The starting design is a nanobody modelled against D,D-heptose 1,7-bisphosphate phosphatase from Prochlorococcus. All structures and binding outcomes here are computed, not measured.

Target: MLDNGHHINFFYNNKLFLPKDNKLRPALFLDRDGVIIKEKHFISKATDVELENGINDLIYLANMLQLPIVIITNQSGIARKITKWENYFKVTEKMINLINKDNTIIAIYANGLGTESPNYSWRKPSPSMILNAANYLKLDLSKSLLVGDRLSDLISGFNAGLLNLFHVRTGHGNLEREDVKKFFSKNDHSDLIKIKYINKIGEELFHDLQVLVGQQ

Starting binder: QVQLVESGGGSVQAGGSLRLSCAASGTTFNIVRYGWFRQAPGKEREGVAALFVSSGLTYYADSVKGRFTVSLDNAKNTVYLQMNSLKPEDTALYYCAAYPVVRDGSGRYSLNVYWGQGTQVTVSA

Structure prediction before any mutation:
């Protein structure tokens, strides 16, 4: 539903949409571009949608772990009036059709507002989309994880209080890796936030996810 | 720029309680995290508690879990550390830290950390 320049897809039929016992549970937060689908500058056409390598394996693992997935995306093209919500819906539909239907994706949060808008509070690095998802979907942020390719993705998780953040080199990740390391180097006094630097979605991430979630 | 002023330290017997305060002033709207740290003589500074402003999530060192509570009065920009069941091992200089996220004119994000001067806590046997 569009509301104040943002959109939420809820997957009500997913068995993990809400917890059976009303207890908070961990979630995996993913950026869309450069993480789930390959980064293509202001992507607007369904025919341009291509899944990132390893994403279906990650989704399969999340399903085995009973780990809900929430997608958090800035739609900068919409904010800058380069693309429209109609383009976003076509891209989103194609993306979902390419993903295994036994997935654990329970929501997609999209911000379409820019920094000049008086109601820009959802735009990453704001934690607002993560906080909204946690409240509506009963998620335990203290046990949740985030994978992103941009510094703003990781800051959004950091601002929300997530302890386990993964930076990938796909998408914008290679260009931003040094900036991410510089930002989080000033966080080292407590060793509270665990930042993991990986090249792509693959075995290193899968191992860490099994350890952090599977042993609970 | 953020200025932090701690207060509430002092001497107490083991089993007692103290409440530390840290008043933040200056540019405070972009502070995303507060921390309490402590340093005993001859030891490295260690994290004691953290509070994330937007989520309200709190985290504690294992040595203080169940005894210490961090809280924030956002209207007053004041973070508190309630310390109960104090032990001689809790004797240290306690520091407040604030972590603003800053965006410069070129759009680059950075994390800053500001420290208070510290307040002494002494727990006698």
């Amino acid at each position: 539903m569009l509301d104040n320049g943002h959109h939420i897809n809820f997957f009500y039929n997913n068995k993990l949409f809400l917890p059976k016992d009303n207890k908070l549970r961990p979630a995996l937060f993913l950026d869309r571009d450069g993480v789930i689908i390959k980064e293509k500058h202001f992507i607007s056409k369904a025919t341009d949608v291509e899944l990132e390598n390893g994403i279906n394996d990650l989704i399969y693992l999340a399903n085995m772990l009973q780990l809900p997935i929430v997608i958090i995306t800035n739609q900068s093209g919409i904010a800058r009036k380069i693309t429209k919500w109609e383009n976003y819906f076509k891209v989103t539909e194609k993306m979902i059709n390419l993903i295994n239907k036994d997935n654990t994706i329970i929501a997609i949060y999209a911000n379409g507002l820019g920094t000049e808008s008086p109601n820009y509070s959802w735009r990453k690095p704001s934690p607002s989309m993560i906080l909204n998802a946690a409240n509506y979907l009963k998620l335990d942020l203290s046990k949740s994880l985030l994978v992103g390719d941009r510094l703003s993705d990781l800051i959004s998780g950091f601002n929300a209080g997530l302890l386990n953040l993964f930076h990938v080199r796909t998408g914008h990740g290679n260009l931003e890796r040094e900036d991410v390391k510089k930002f989080f180097s000033k966080n080292d006094h407590s060793d509270l936030i665990k930042i993991k630097y990986i090249n792509k979605i693959g075995e290193e991430l899968f191992h860490d996810l099994q350890v952090l979630v599977g042993q609970q | 720029q953020v200025q932090l002023v701690e207060s509430g330290g002092g001497s107490v017997q083991a089993g007692g309680s103290l409440r530390l305060s840290c008043a933040a002033s200056g540019t405070t709207f972009n502070i995303v995290r507060y921390g309490w740290f402590r340093q005993a003589p001859g030891k490295e500074r260690e994290g004691v508690a953290a509070l994330f402003v937007s989520s309200g999530l709190t985290y504690y060192a294992d040595s203080v879990k169940g005894r210490f509570t961090v809280s924030l009065d956002n209207a007053k920009n004041t973070v508190y550390l309630q310390m109960n069941s104090l032990k001689p091992e809790d004797t240290a200089l306690y520091y407040c830290a604030a972590y603003p996220v800053v965006r410069d004119g070129s759009g680059r994000y950075s994390l800053n950390v500001y420290w208070g001067q510290g307040t002494q806590v002494t727990v006698s046997a």

Numbering is sequential along each chain, without an antibody scheme. The binder's Val32 (CDR1), Phe52 (CDR2) and Leu111 (CDR3) gather around Phe158 on a target helix. CDR2 also follows the target backbone at Ala160 and Gly161, while framework residues Phe37 and Trp115 meet the target loop carrying His189.

## Round 1

Does Y59D/Y109I leave binding intact?

Prediction: No, it severely impairs binding, so the starting sequence remains the working design.

Tyr59 in CDR2 lies against target Ser142, Leu163 and Leu192 and hydrogen-bonds to the Gly161 backbone. Tyr109 in CDR3 covers target Pro125 and Ile155. The variant cannot be placed reliably. Losing both rings and bringing a charge near leucines may be costly, but the effects cannot be separated.

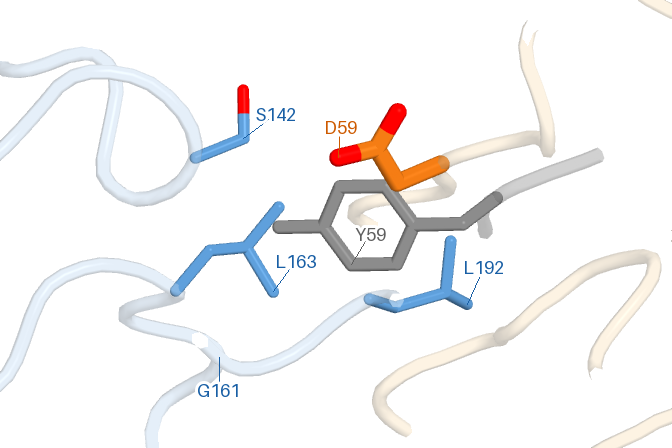
Y59D near target Ser142, Gly161, Leu163 and Leu192, with the old side chain gray, the new one orange and target residues blue. Each close-up shows one of several predicted models, with close polar atoms joined by dashes; the text goes by what most predictions agree on, which may be fewer bonds.

## Round 2

Does Y109W reduce the binder's affinity for the target?

Prediction: No, it raises it, and Trp109 joins the working design.

Tryptophan keeps tyrosine's contacts with target Pro125 and Ile155 and also reaches Phe183. Its larger ring system probably covers this hydrophobic patch more fully.

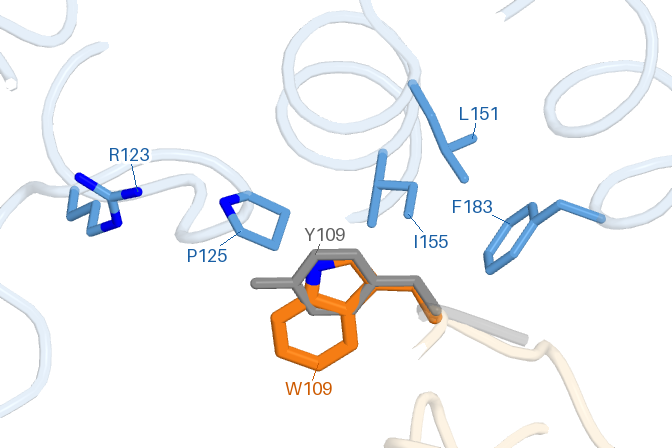
Y109W beside target Pro125, Ile155 and Phe183.

## Round 3

Should the V32A/R33A/S54F/S110E variant bind worse than the working design?

Prediction: No, it should bind better, and all four replacements are kept.

In CDR2, Phe54 rests on target Pro127 and Asn159, which serine only grazes. In CDR1, Ala32 keeps target Phe158 but loses Asn159, and Ala33 gives up arginine's salt bridge to target Asp191. CDR3 position 110 skims target Phe183 either way. Elsewhere, binder Phe37 gains target His189 and binder Val101 gains target Phe158. No single replacement can take the credit.

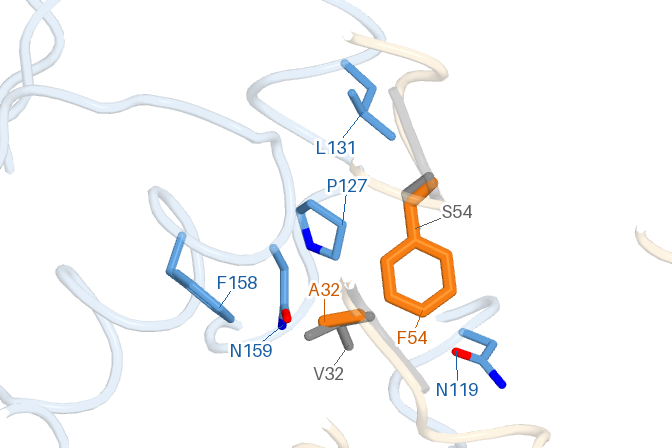
S54F and V32A with target Pro127, Phe158 and Asn159.

## Round 4

Is binding stronger or weaker with F54A/Y99S?

Prediction: Much weaker, and neither replacement is kept.

Ala54 hardly reaches target Pro127 and Asn159, and binder Phe52 loses target Ile193. In CDR3, position 99 touches target His189 as either tyrosine or serine. Two aromatic rings go together, and the contacts do not establish which matters more.

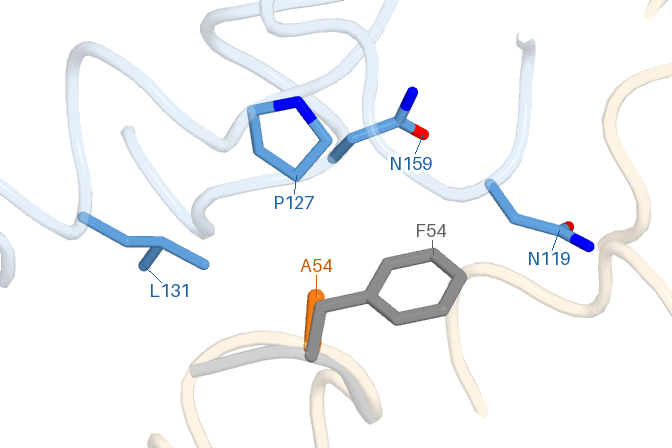
F54A near target Pro127, Leu131 and Asn159.

## Round 5

True or false: F29Y/S55A/L57T/Y59L would boost affinity?

Prediction: False; affinity drops sharply, and the working design stands.

In CDR2, Ala55 loses serine's hydrogen bond to the target backbone at Ala160. Leu59 keeps target Leu163 and Leu192 but loses Ser142 and the bond to Gly161. Thr57 retains target Ser142 while releasing Leu141 and Gly161. CDR1 position 29 makes no lasting contact in either form. The missing hydrogen bonds are a plausible cause, though neither is tested alone.

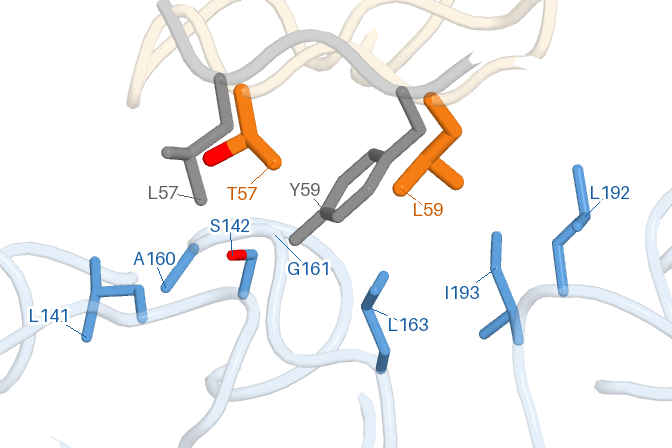
Y59L and L57T among target Leu141, Ser142, Gly161, Leu163 and Leu192.

## Round 6

What happens to affinity when A50L/L57V is introduced?

Prediction: Affinity rises, and both replacements enter the working design.

Ala50 in CDR2 scarcely reaches target Leu192, whereas leucine settles against both Leu192 and Ile193. Val57 keeps target Ser142 but loses Leu141 and Gly161. Neighboring contacts shift: binder Phe52 trades target Ile193 for Leu163, Tyr99 picks up target Ile193, and Tyr59 leaves target Leu192. Better hydrophobic filling at position 50 may explain the gain, although the pair is only tested together.

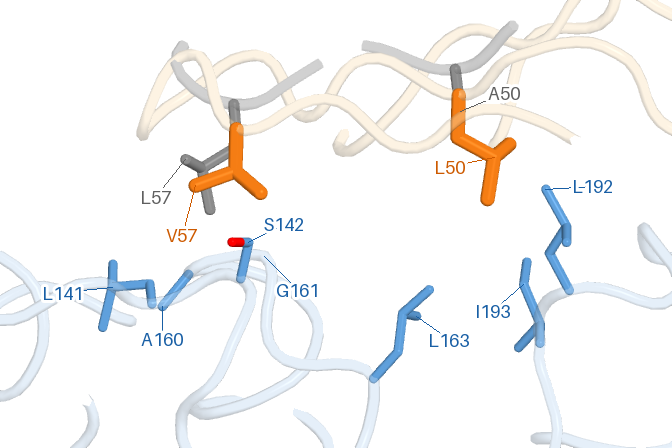
L57V and A50L with target Ser142, Leu192 and Ile193.

## Round 7

Does A32V/L50A/F54A/W109Y leave binding intact?

Prediction: No, it impairs binding, and the set is dropped.

Ala50 largely withdraws from target Leu192 and Ile193, as Ala54 does from target Pro127 and Asn159. Val32 regains target Asn159, and Tyr109 meets the same residues as tryptophan with a smaller ring. The loss is consistent with undoing parts of earlier gains, but cannot be assigned to one position.

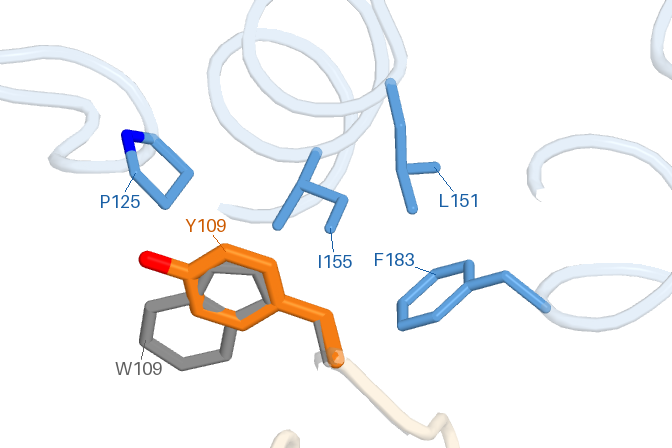
W109Y beside target Pro125, Leu151, Ile155 and Phe183.

## Round 8

Does A32P/L50N/F52V/L111E reduce affinity for the target?

Prediction: Yes, greatly, so the working design is unchanged.

Binder Ala32, Phe52 and Leu111 all contact target Phe158, with Leu111 also meeting Phe183 and His189. Binder Leu50 covers target Leu192 and Ile193. The variant has no dependable bound arrangement, so its contacts are unknown. Charged glutamate and polar asparagine probably suit these oily surfaces poorly, and proline may distort CDR1.

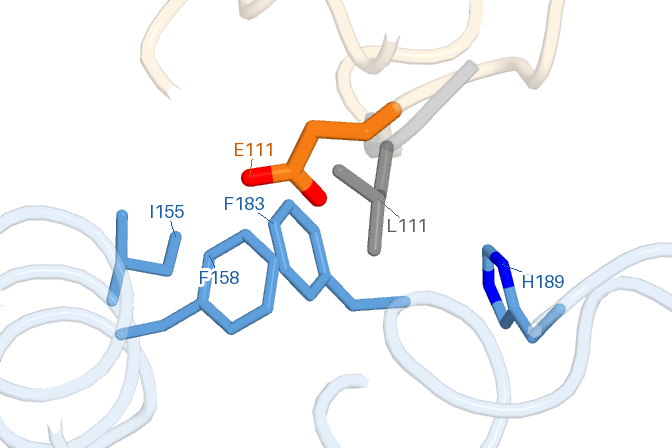
L111E laid onto the working design's pose, near target Ile155, Phe158, Phe183 and His189.

## Round 9

Should the S55T/Y99N variant bind worse than the working design?

Prediction: Yes, far worse, and it is set aside.

Binder Ser55 hydrogen-bonds to the backbone of target Ala160. Binder Tyr99 now bonds to the backbone of target Ser190 and leans on Ile193. The variant's position is uncertain, but threonine's extra methyl may crowd its site, and asparagine may be too short to stand in for tyrosine.

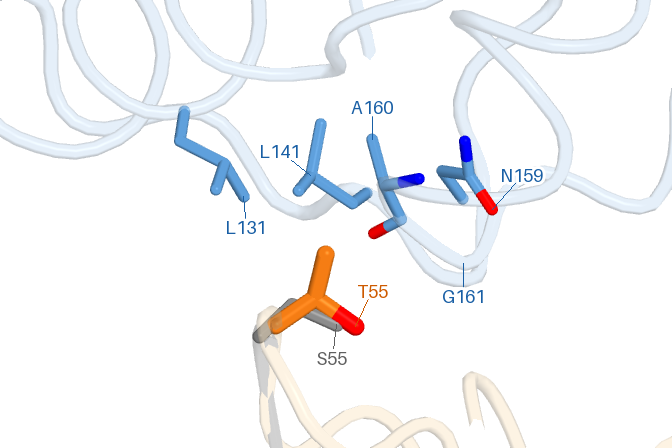
S55T laid onto the working design's pose, near target Leu141, Ala160 and Gly161.

## Round 10

Which word fits binding with F54A alone: stronger or weaker?

Prediction: Neither; it is about equal, and Phe54 stays.

Alanine only brushes target Pro127, Leu131 and Asn159, so the ring's packing appears dispensable. This points toward Y99S as the main cost in round 4, although the surrounding sequence has since changed.

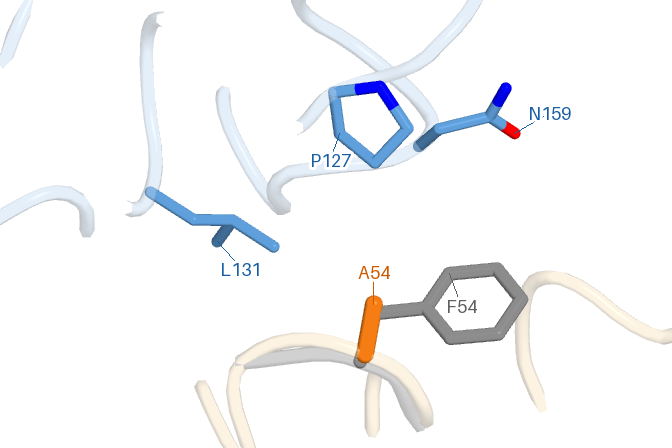
F54A with target Pro127, Leu131 and Asn159.

## Round 11

True or false: F54S would boost affinity?

Prediction: False; affinity stays level, and the working design keeps Phe54.

Restoring serine loosens contact with target Pro127 and Asn159. Binder Phe37 gains target His189, while binder Asn112 loses its hydrogen bond to target Lys186. Position 54 seems tolerant, which cautions against crediting its ring for round 3.

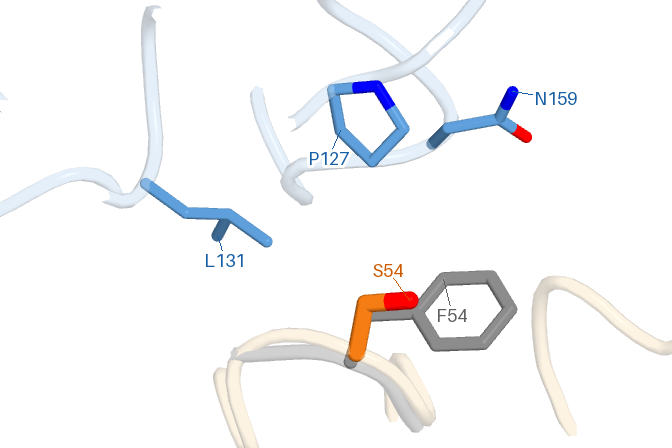
F54S with target Pro127, Leu131 and Asn159.

## Round 12

What happens to affinity when F52A is introduced?

Prediction: Affinity falls, so Phe52 is retained.

This CDR2 ring spans target Phe158, Gly161 and Leu163, whereas alanine just grazes Gly161. Binder Leu50 trades target Leu192 for Leu163, and binder Tyr99 loses target Ile193. The ring probably both fills space and supports its neighbors' packing.

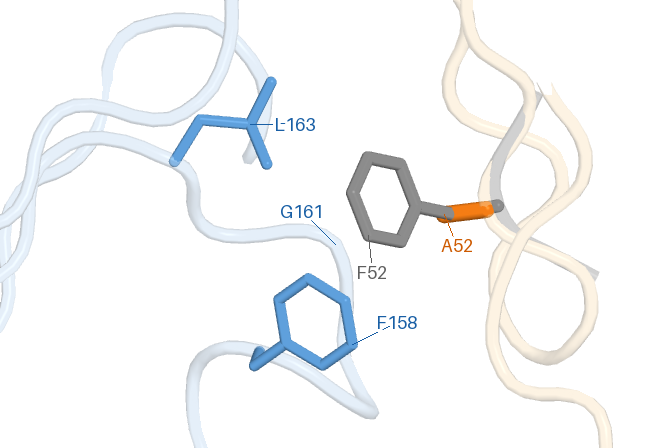
F52A beside target Phe158, Gly161 and Leu163.

## Round 13

Does F52N/F54A leave binding intact?

Prediction: No, it impairs binding, and neither replacement is adopted.

Asn52 touches target Gly161 and hydrogen-bonds to the backbone of Phe158 and Asn159, but lacks the ring's packing against Phe158 and Leu163. Ala54 again makes little contact. Since F54A alone is about neutral, F52N is the likely cause: its new hydrogen bonds apparently fail to make up for the lost hydrophobic surface.

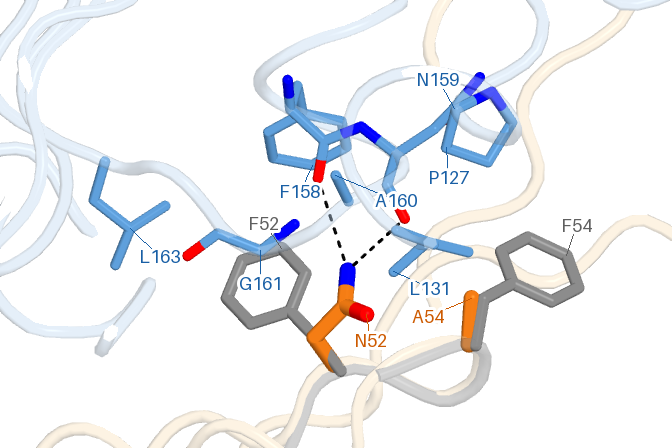
F52N and F54A among target Pro127, Phe158, Asn159, Gly161 and Leu163.

## Round 14

Does A32N/S55E/Y99G/N112D reduce the binder's affinity?

Prediction: Yes, it reduces it greatly, and the working design stands.

The replacements affect Ala32's contact with target Phe158, the bonds from Ser55 and Tyr99 to the target backbone, and the bond from CDR3's Asn112 to target Lys186. No trustworthy complex emerges. Glutamate may be too bulky and charged for serine's site, and glycine removes tyrosine's side chain entirely, but the individual costs are unknown.

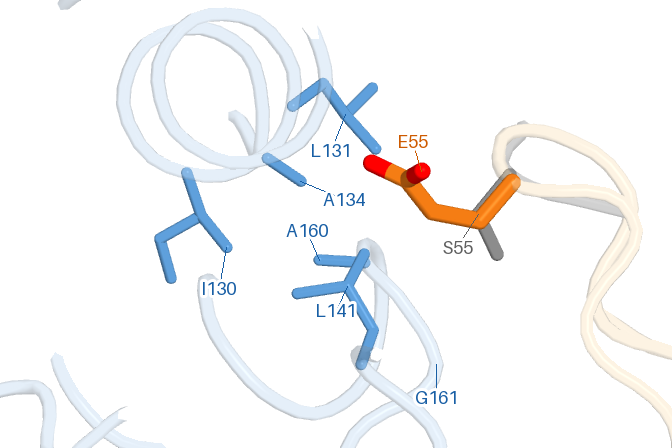
S55E laid onto the working design's pose, near target Leu131, Leu141 and Ala160.

## What this target wants

The best design comes from round 6 and carries V32A/R33A/A50L/S54F/L57V/Y109W/S110E. It is predicted to bind far better than the start, with a confidently modelled interface.

Final binder: QVQLVESGGGSVQAGGSLRLSCAASGTTFNIAAYGWFRQAPGKEREGVALLFVFSGVTYYADSVKGRFTVSLDNAKNTVYLQMNSLKPEDTALYYCAAYPVVRDGSGRWELNVYWGQGTQVTVSA

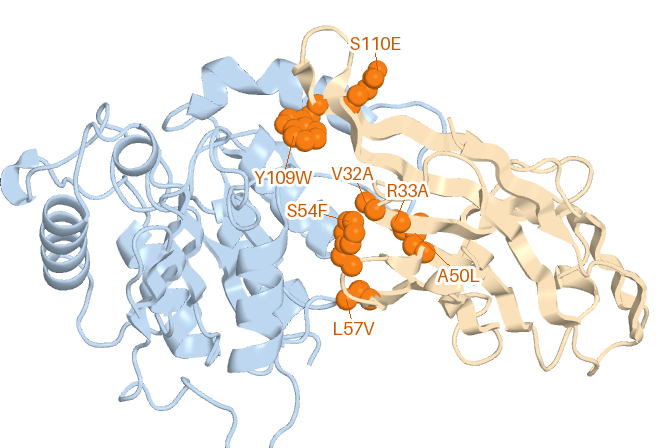
The final complex, with the target pale blue, the binder pale orange and side chains that differ from the start as orange spheres.

The predictions favor broad hydrophobic coverage. The clearest evidence supports binder Trp109 over target Pro125, Ile155 and Phe183, and binder Phe52 across target Phe158, Gly161 and Leu163. Grouped replacements also suggest keeping Leu50 against target Leu192 and Ile193, and Leu111 against target Phe158 and Phe183.

Around this core, the predictions favor hydroxyl-bearing residues that reach the target backbone: a small Ser55 for Ala160, and the longer Tyr59 and Tyr99 for Gly161 and Ser190. Every variant altering any of these three is predicted to bind far worse, though none changes alone. Binder position 54, by contrast, accepts phenylalanine, alanine or serine about equally.

The predictions argue against shrinking Phe52, placing polar or charged side chains on the hydrophobic patches, or giving up the hydrogen bonds to the target backbone.